Student: The target is a DUF2493 domain-containing protein from Bacillota.

Target sequence: MKVAVIGSRSLHINIAPFLPPETTMLISGGASGIDRQAEICARANHIPIRVFLPDYRRYPPKIAPLLRNQQIVAACDLVLAIWDGRSRGTKYTIEYAQKIGKPVDLRLFTHMSGSKSWSK

Starting binder: QMSILAIMKALLASPYGEISFRDFLQAVDLLANLDNLTEEEEELFQELVERIPRREEYFERRRRRRRRQ

The predicted pose of the binder on its target:
Amino acid sequence: MKVAVIGSRSLHINIAPFLPPETTMLISGGASGIDRQAEICARANHIPIRVFLPDYRRYPPKIAPLLRNQQIVAACDLVLAIWDGRSRGTKYTIEYAQKIGKPVDLRLFTHMSGSKSWSK
Amino acid sequence: QMSILAIMKALLASPYGEISFRDFLQAVDLLANLDNLTEEEEELFQELVERIPRREEYFERRRRRRRRQ
Repeated sequence: MKVAVIGSRSLHINIAPFLPPETTMLISGGASGIDRQAEICARANHIPIRVFLPDYRRYPPKIAPLLRNQQIVAACDLVLAIWDGRSRGTKYTIEYAQKIGKPVDLRLFTHMSGSKSWSK
Repeated sequence: QMSILAIMKALLASPYGEISFRDFLQAVDLLANLDNLTEEEEELFQELVERIPRREEYFERRRRRRRRQ
């Protein structure tokens, strides 16, 4: 099973406990936060990892990561999303995965105070 | 004046050849910088982002065919 690990740049959580036992490969976006935790986890557990980087040469700074994340979702069997409840990029990637029928395992981590639990 | 929602719907309905890929991409980039979008606006924004590769491919194919003729 190829598991795409996506999530908030603000979170630095060990993601290994959330991986399915049948995981054979990780897929990551190469950013900070959860993306970095995926790379650390892959190295520590000897799991192959594929990294997709944004193409900032072709696309603007807020668009390139979103397009890269669509490639990540397309390449995986399952999306593991570790989300702070606030980041729009993670939200859009979750919604894209759901739209194209990719399974999503969402783990929400909000701050005890000033968290995304606020409503608009 | 047009609302954000109306702008998004107009961009989604626009034929690929009516506006340049650069102008389309610039418009979506401006929308990406907005805060506090409604659920409907977020959904339409995601559709706009999904259109980017397809619109880019359309423009590239037209350029290649013109060069061959």

Tutor: None of these binders has been made or tested, so every structure and outcome is a prediction.

Student: What happens with F45->S and E56->R, both in the binder's third helix?

Tutor: That mutant scores far below the parent sequence. F45 packs against target L66 and Y92, whereas the small serine makes no lasting contact. R56 still hydrogen-bonds to target Y59, but replaces the salt bridge to target R58 with a like charge. Either loss could hurt.

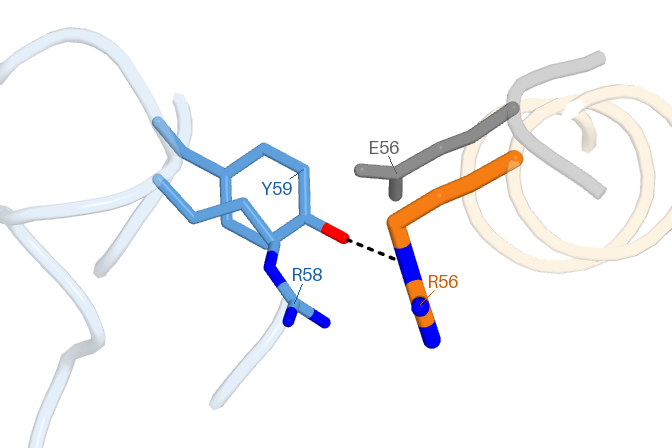
E56->R beside target R58 and Y59, with the old side chain gray, the new one orange and target residues blue. Here and below, any dashes link polar atoms that lie close in one sampled model; some don't hold up in repeat predictions, and the text doesn't count them.

Student: And L25->V in the second helix, with I52->L in the third?

Tutor: This scores below the parent sequence. V25 still reaches target P60 and L52 still reaches target L67, but both lose target Y59, as does the packing from binder E56. Leaving that ring less covered may be the cost.

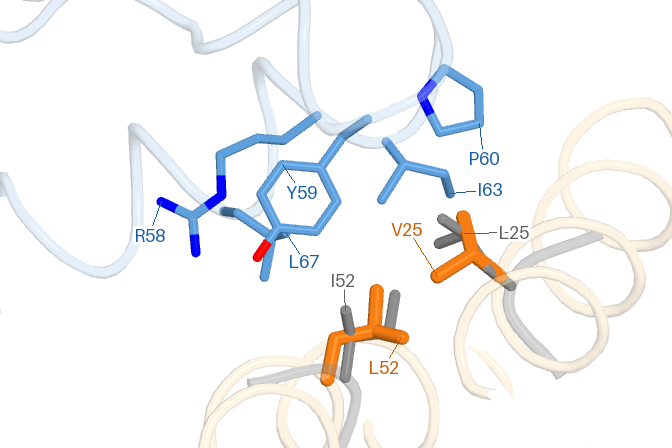
L25->V and I52->L near target Y59, P60 and L67.

Student: What about V49->I with E56->I?

Tutor: The pair scores far below the parent sequence. Position 49 keeps target L66 but trades L67 for I63. Isoleucine at 56 rests against target Y59, yet can form neither glutamate's hydrogen bond to it nor the salt bridge to target R58.

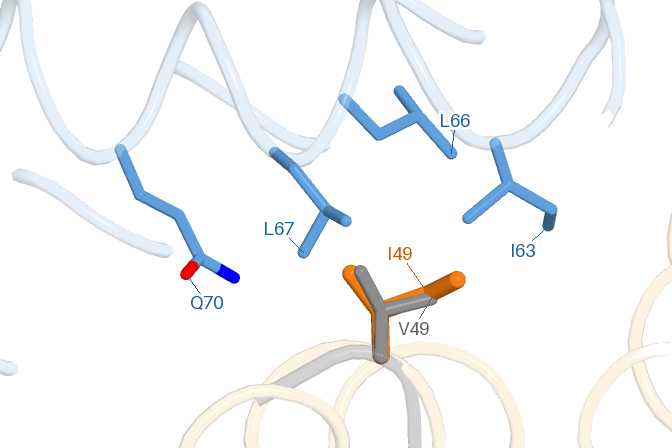
V49->I among target I63, L66 and L67.

Student: How do L25->P and F45->H fare?

Tutor: Far below the parent sequence. The complex cannot be placed reliably, so there are no new contacts to read. Proline may disrupt the second helix where L25 meets target Y59 and P60, and histidine is a more polar partner for target L66 than phenylalanine.

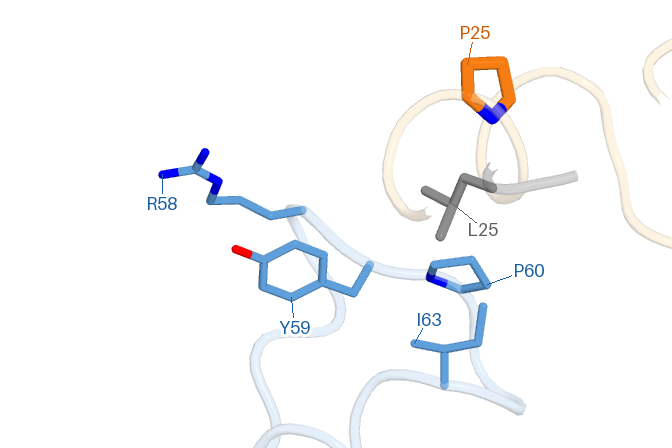
L25->P with target Y59 and P60.

Student: Suppose the second helix takes A32->L and N33->Q.

Tutor: The mutant then scores far below the parent sequence. Unlike the small alanine, L32 packs against target K62 and L66, and its backbone bonds to target R88. However, Q33 loses asparagine's hydrogen bond to target K62, binder F45 leaves target L66, and binder Q46 loses its bond to the target Y92 backbone. The leucine may be crowding the interface.

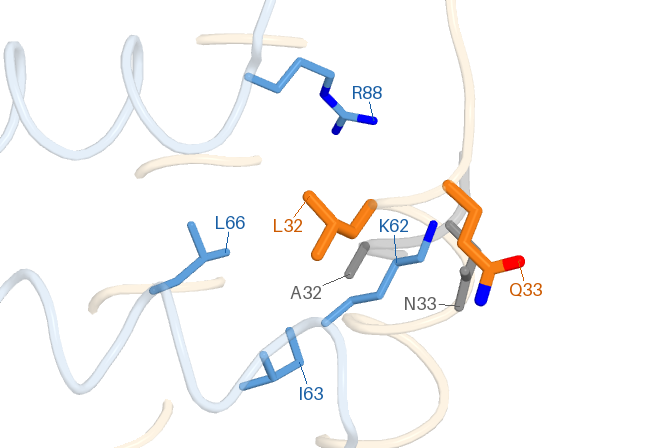
A32->L and N33->Q near target K62, L66 and R88.

Student: What do L30->A and E42->D do?

Tutor: They score above the parent sequence, and both are carried forward. Position 30 has no persistent target contact either way. In the third helix, the shorter D42 keeps its packing and hydrogen bond with target Y92, while its salt bridge moves from target R88 to K91. That pairing may fit better, though the changes come together and neither can take the credit.

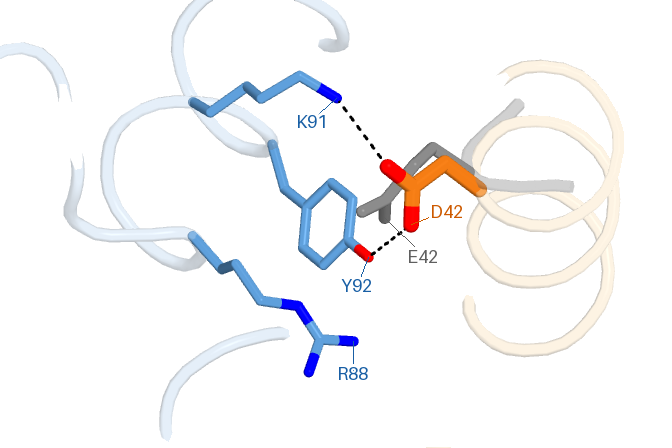
E42->D with target R88, K91 and Y92.

Student: From there, what about D29->L and E56->Q?

Tutor: The result scores far below the new parent sequence. L29, in the second helix, lies against target P60 as aspartate does. Q56 hydrogen-bonds to target R58 and Y59, but has no charge for a salt bridge. This suggests that hydrogen bonds alone are insufficient at 56, although L29 may contribute.

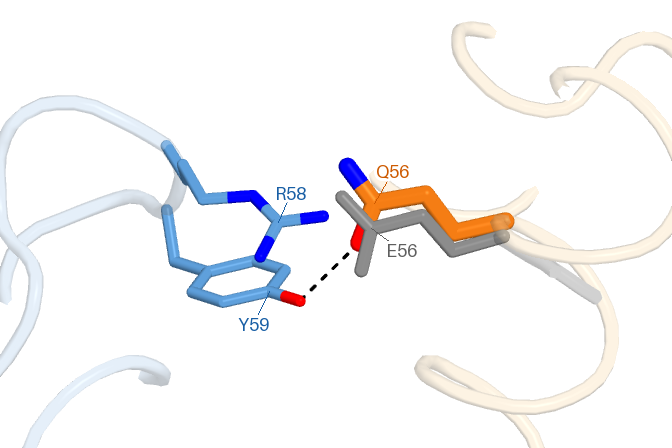
E56->Q beside target R58 and Y59.

Student: And L37->N, in a loop, with P53->G in the third helix?

Tutor: That one scores below the parent sequence. Position 37 only grazes target R88 with either residue. Glycine gives up proline's packing against target L67 and makes the backbone more flexible, which may outweigh new contacts from binder V28 and D29 to target I63 and K62, respectively.

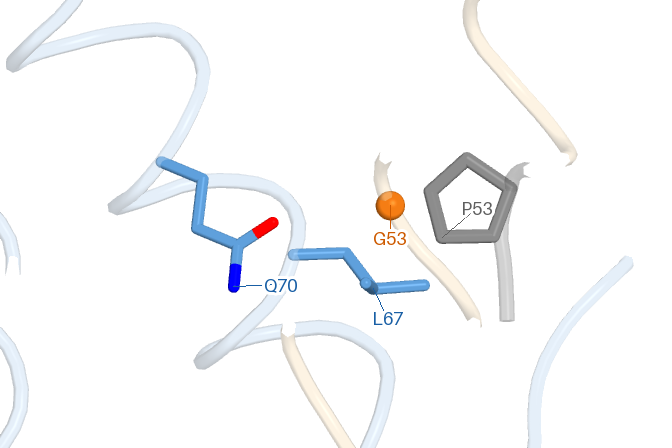
P53->G near target L67 and Q70.

Student: What comes of F45->Y and V49->L?

Tutor: A mutant that scores far below the parent sequence. Y45 keeps target Y92 but loses L66, and L49 keeps target L66 but loses L67. Binder P53 also leaves target L67. The larger side chains seem to fit this hydrophobic patch poorly.

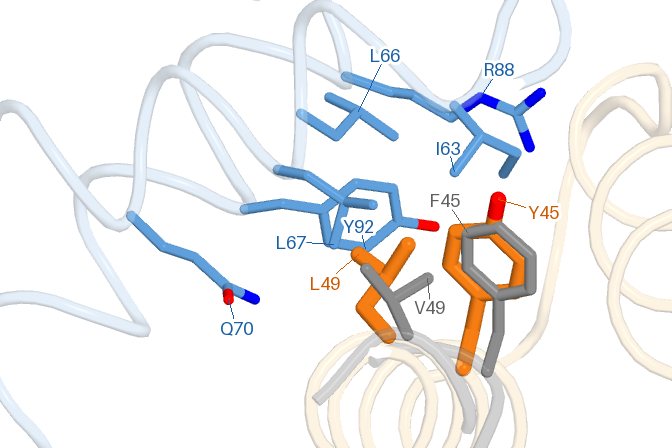
F45->Y and V49->L against target L66, L67 and Y92.

Student: How about L25->I and A32->R?

Tutor: Together they score far below the parent sequence. I25 preserves the packing against target Y59 and P60. R32 reaches target K62, I63 and R88 and bonds to R88 through its backbone, but brings a positive charge close to that arginine. Binder N33 also loses target K62. Repulsion or crowding is plausible.

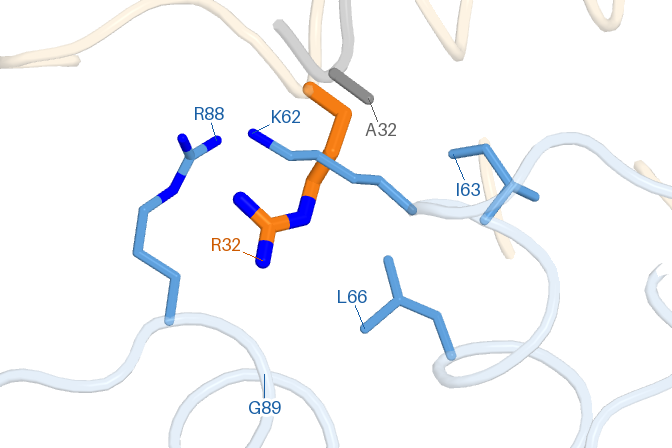
A32->R near target K62, I63 and R88.

Student: What happens with E50->K and E56->F in the third helix?

Tutor: This mutant scores far below the parent sequence. E50 packs against target Y96 and K99 and forms a salt bridge with the latter, whereas K50 only sets a like charge nearby. F56 lies against target R58, without the salt bridge or the hydrogen bond to target Y59. The loss of these acids probably matters on such a basic surface.

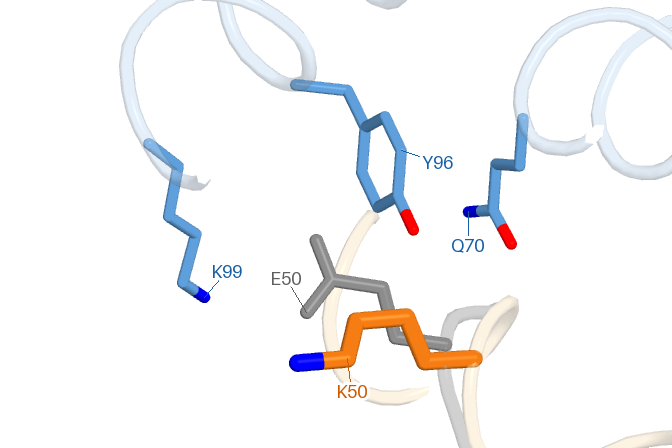
E50->K with target Y96 and K99.

Student: And N33->A with I52->V?

Tutor: It scores below the parent sequence. A33 still touches target K62, V52 still touches target Y59 and L67, and binder D42 gains a salt bridge to target R88. The contacts don't explain the drop.

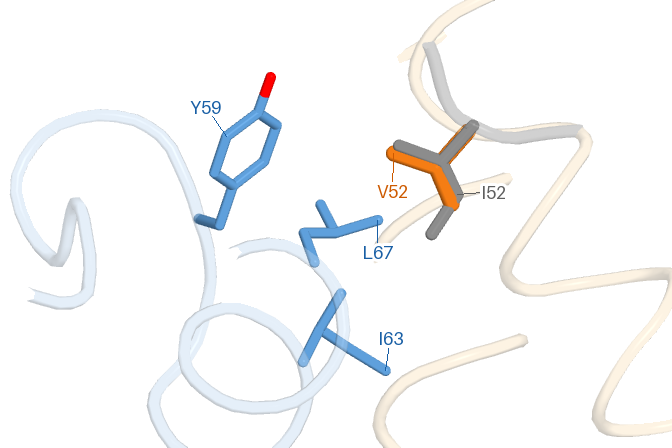
I52->V beside target Y59 and L67.

Student: Where do Q46->I and E56->T land?

Tutor: Below the parent sequence. In the third helix, I46 packs against target Y92 and E95, where this parent's glutamine makes little contact. T56 keeps the hydrogen bond to target Y59 and touches target R58, but forms no salt bridge. The drop is smaller than in the other mutants lacking E56, perhaps because I46 partly compensates.

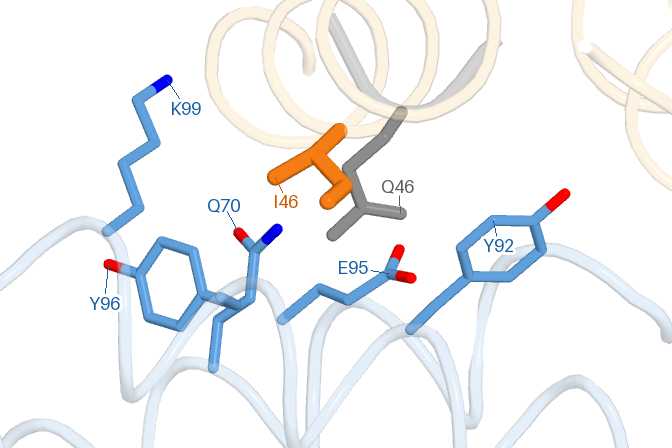
Q46->I near target Y92, E95 and Y96.

Student: What about V28->L and N33->A in the second helix?

Tutor: This combination scores above the parent sequence and takes its place. Valine hardly reaches target I63, while the longer leucine packs against it. A33 stays on target K62, and binder D29 gains a hydrogen bond to that lysine's backbone, although binder L25 loses target Y59 and binder P53 loses target L67. Since N33->A also appears in a lower-scoring mutant, L28 is the likelier source of the gain, but it is not isolated.

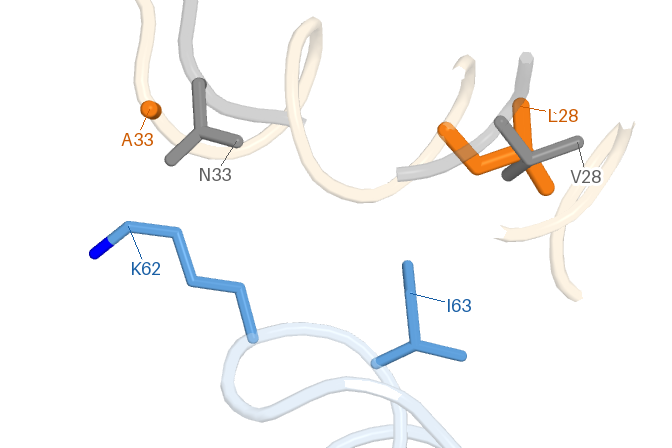
V28->L and N33->A with target K62 and I63.

Student: On that sequence, what do N36->D and I52->V do?

Tutor: The mutant scores about level with the parent sequence, which stays. Loop position 36 has no stable target contact either way, and V52 touches target L67 as isoleucine does. New contacts elsewhere, including a salt bridge from binder E39 to target K91, bring no clear gain.

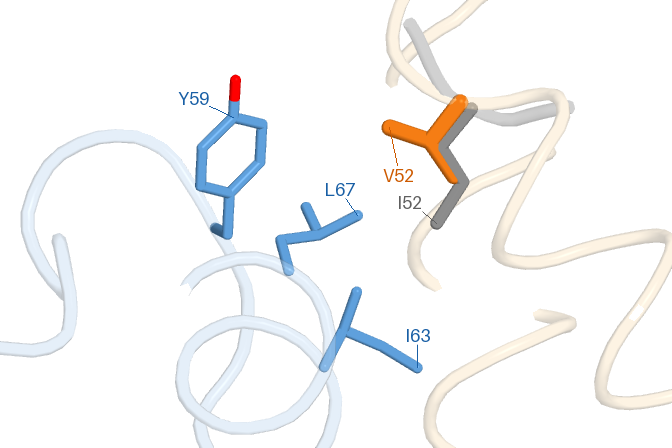
I52->V near target Y59, I63 and L67.

Student: And I19->L with D29->Q?

Tutor: They score much the same as the parent sequence, and neither is kept. Loop position 19 makes no regular contact with either residue. Like aspartate, Q29 packs against target P60 and K62 and hydrogen-bonds to the K62 backbone, a bond that needs no charge.

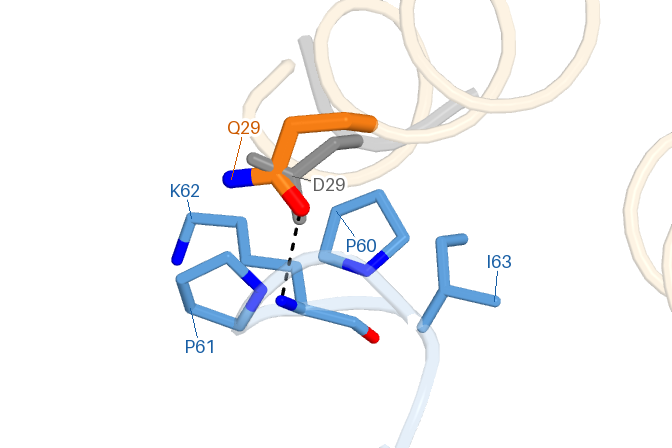
D29->Q beside target P60 and K62.

Student: What if D29->Q comes with L34->R?

Tutor: That scores on a par with the parent sequence, so nothing is carried forward. Q29 again preserves aspartate's contacts. Loop position 34 bonds to target R88 through its backbone with either residue, which may be why the side chain matters little.

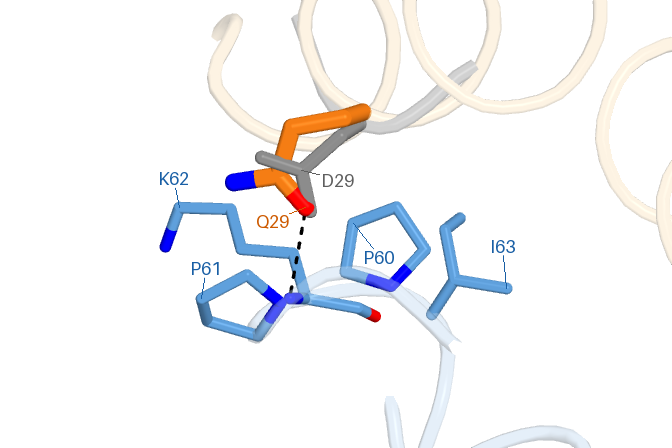
D29->Q with target P60, P61 and K62.

Student: How do L28->N and D42->S fare?

Tutor: They score far below the parent sequence, and no dependable arrangement of the complex emerges. Asparagine is a polar substitute for the leucine against target I63, and serine cannot reproduce the salt bridge from D42 to target K91. Either could be responsible.

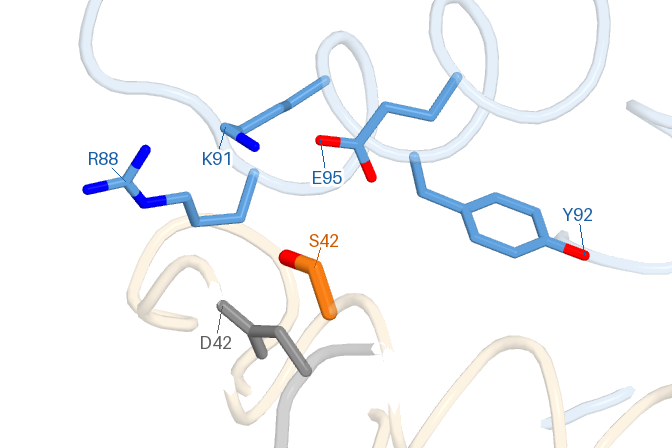
D42->S with target R88, K91 and Y92.

Student: Which design is best overall?

Tutor: The one carrying V28->L, L30->A, N33->A and E42->D. It scores above the starting binder, and its interface is predicted with confidence.

Its sequence is: QMSILAIMKALLASPYGEISFRDFLQALDALAALDNLTEEEDELFQELVERIPRREEYFERRRRRRRRQ

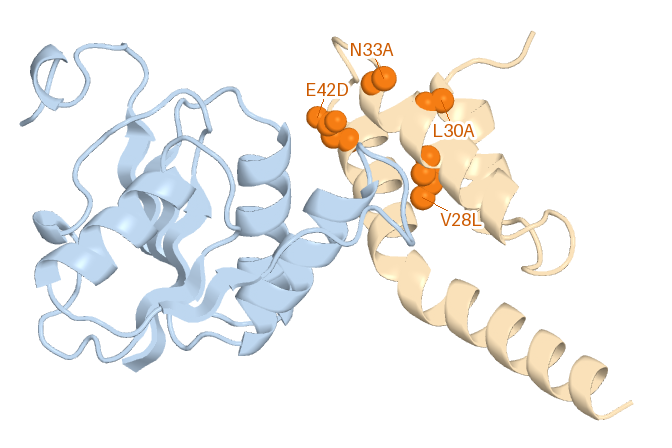
The whole final complex, with the target pale blue, the binder pale orange and side chains that differ from the start as orange spheres.

Student: So what does this target want from a binder?

Tutor: The predictions favor closely fitted hydrophobic side chains flanked by acids. On the binder's third helix, F45 covers target L66 and Y92, V49 meets target L66, and I52 meets target L67. Around them, D42 pairs with target K91, E50 with target K99, and E56 with target R58 while hydrogen-bonding to target Y59. On the second helix, they favor L25 against target P60, L28 against target I63, and alanines at 32 and 33 beside target K62. Binder position 29 accepts aspartate or glutamine for its bond to the target backbone.

They disfavor removing those three acids, especially for positive residues, as well as adding bulk at 32, 45 or 49, putting polar residues at 28 or 45, and introducing proline at 25 or glycine at 53. Because every mutant carries two changes, these preferences are inferred from the pairs.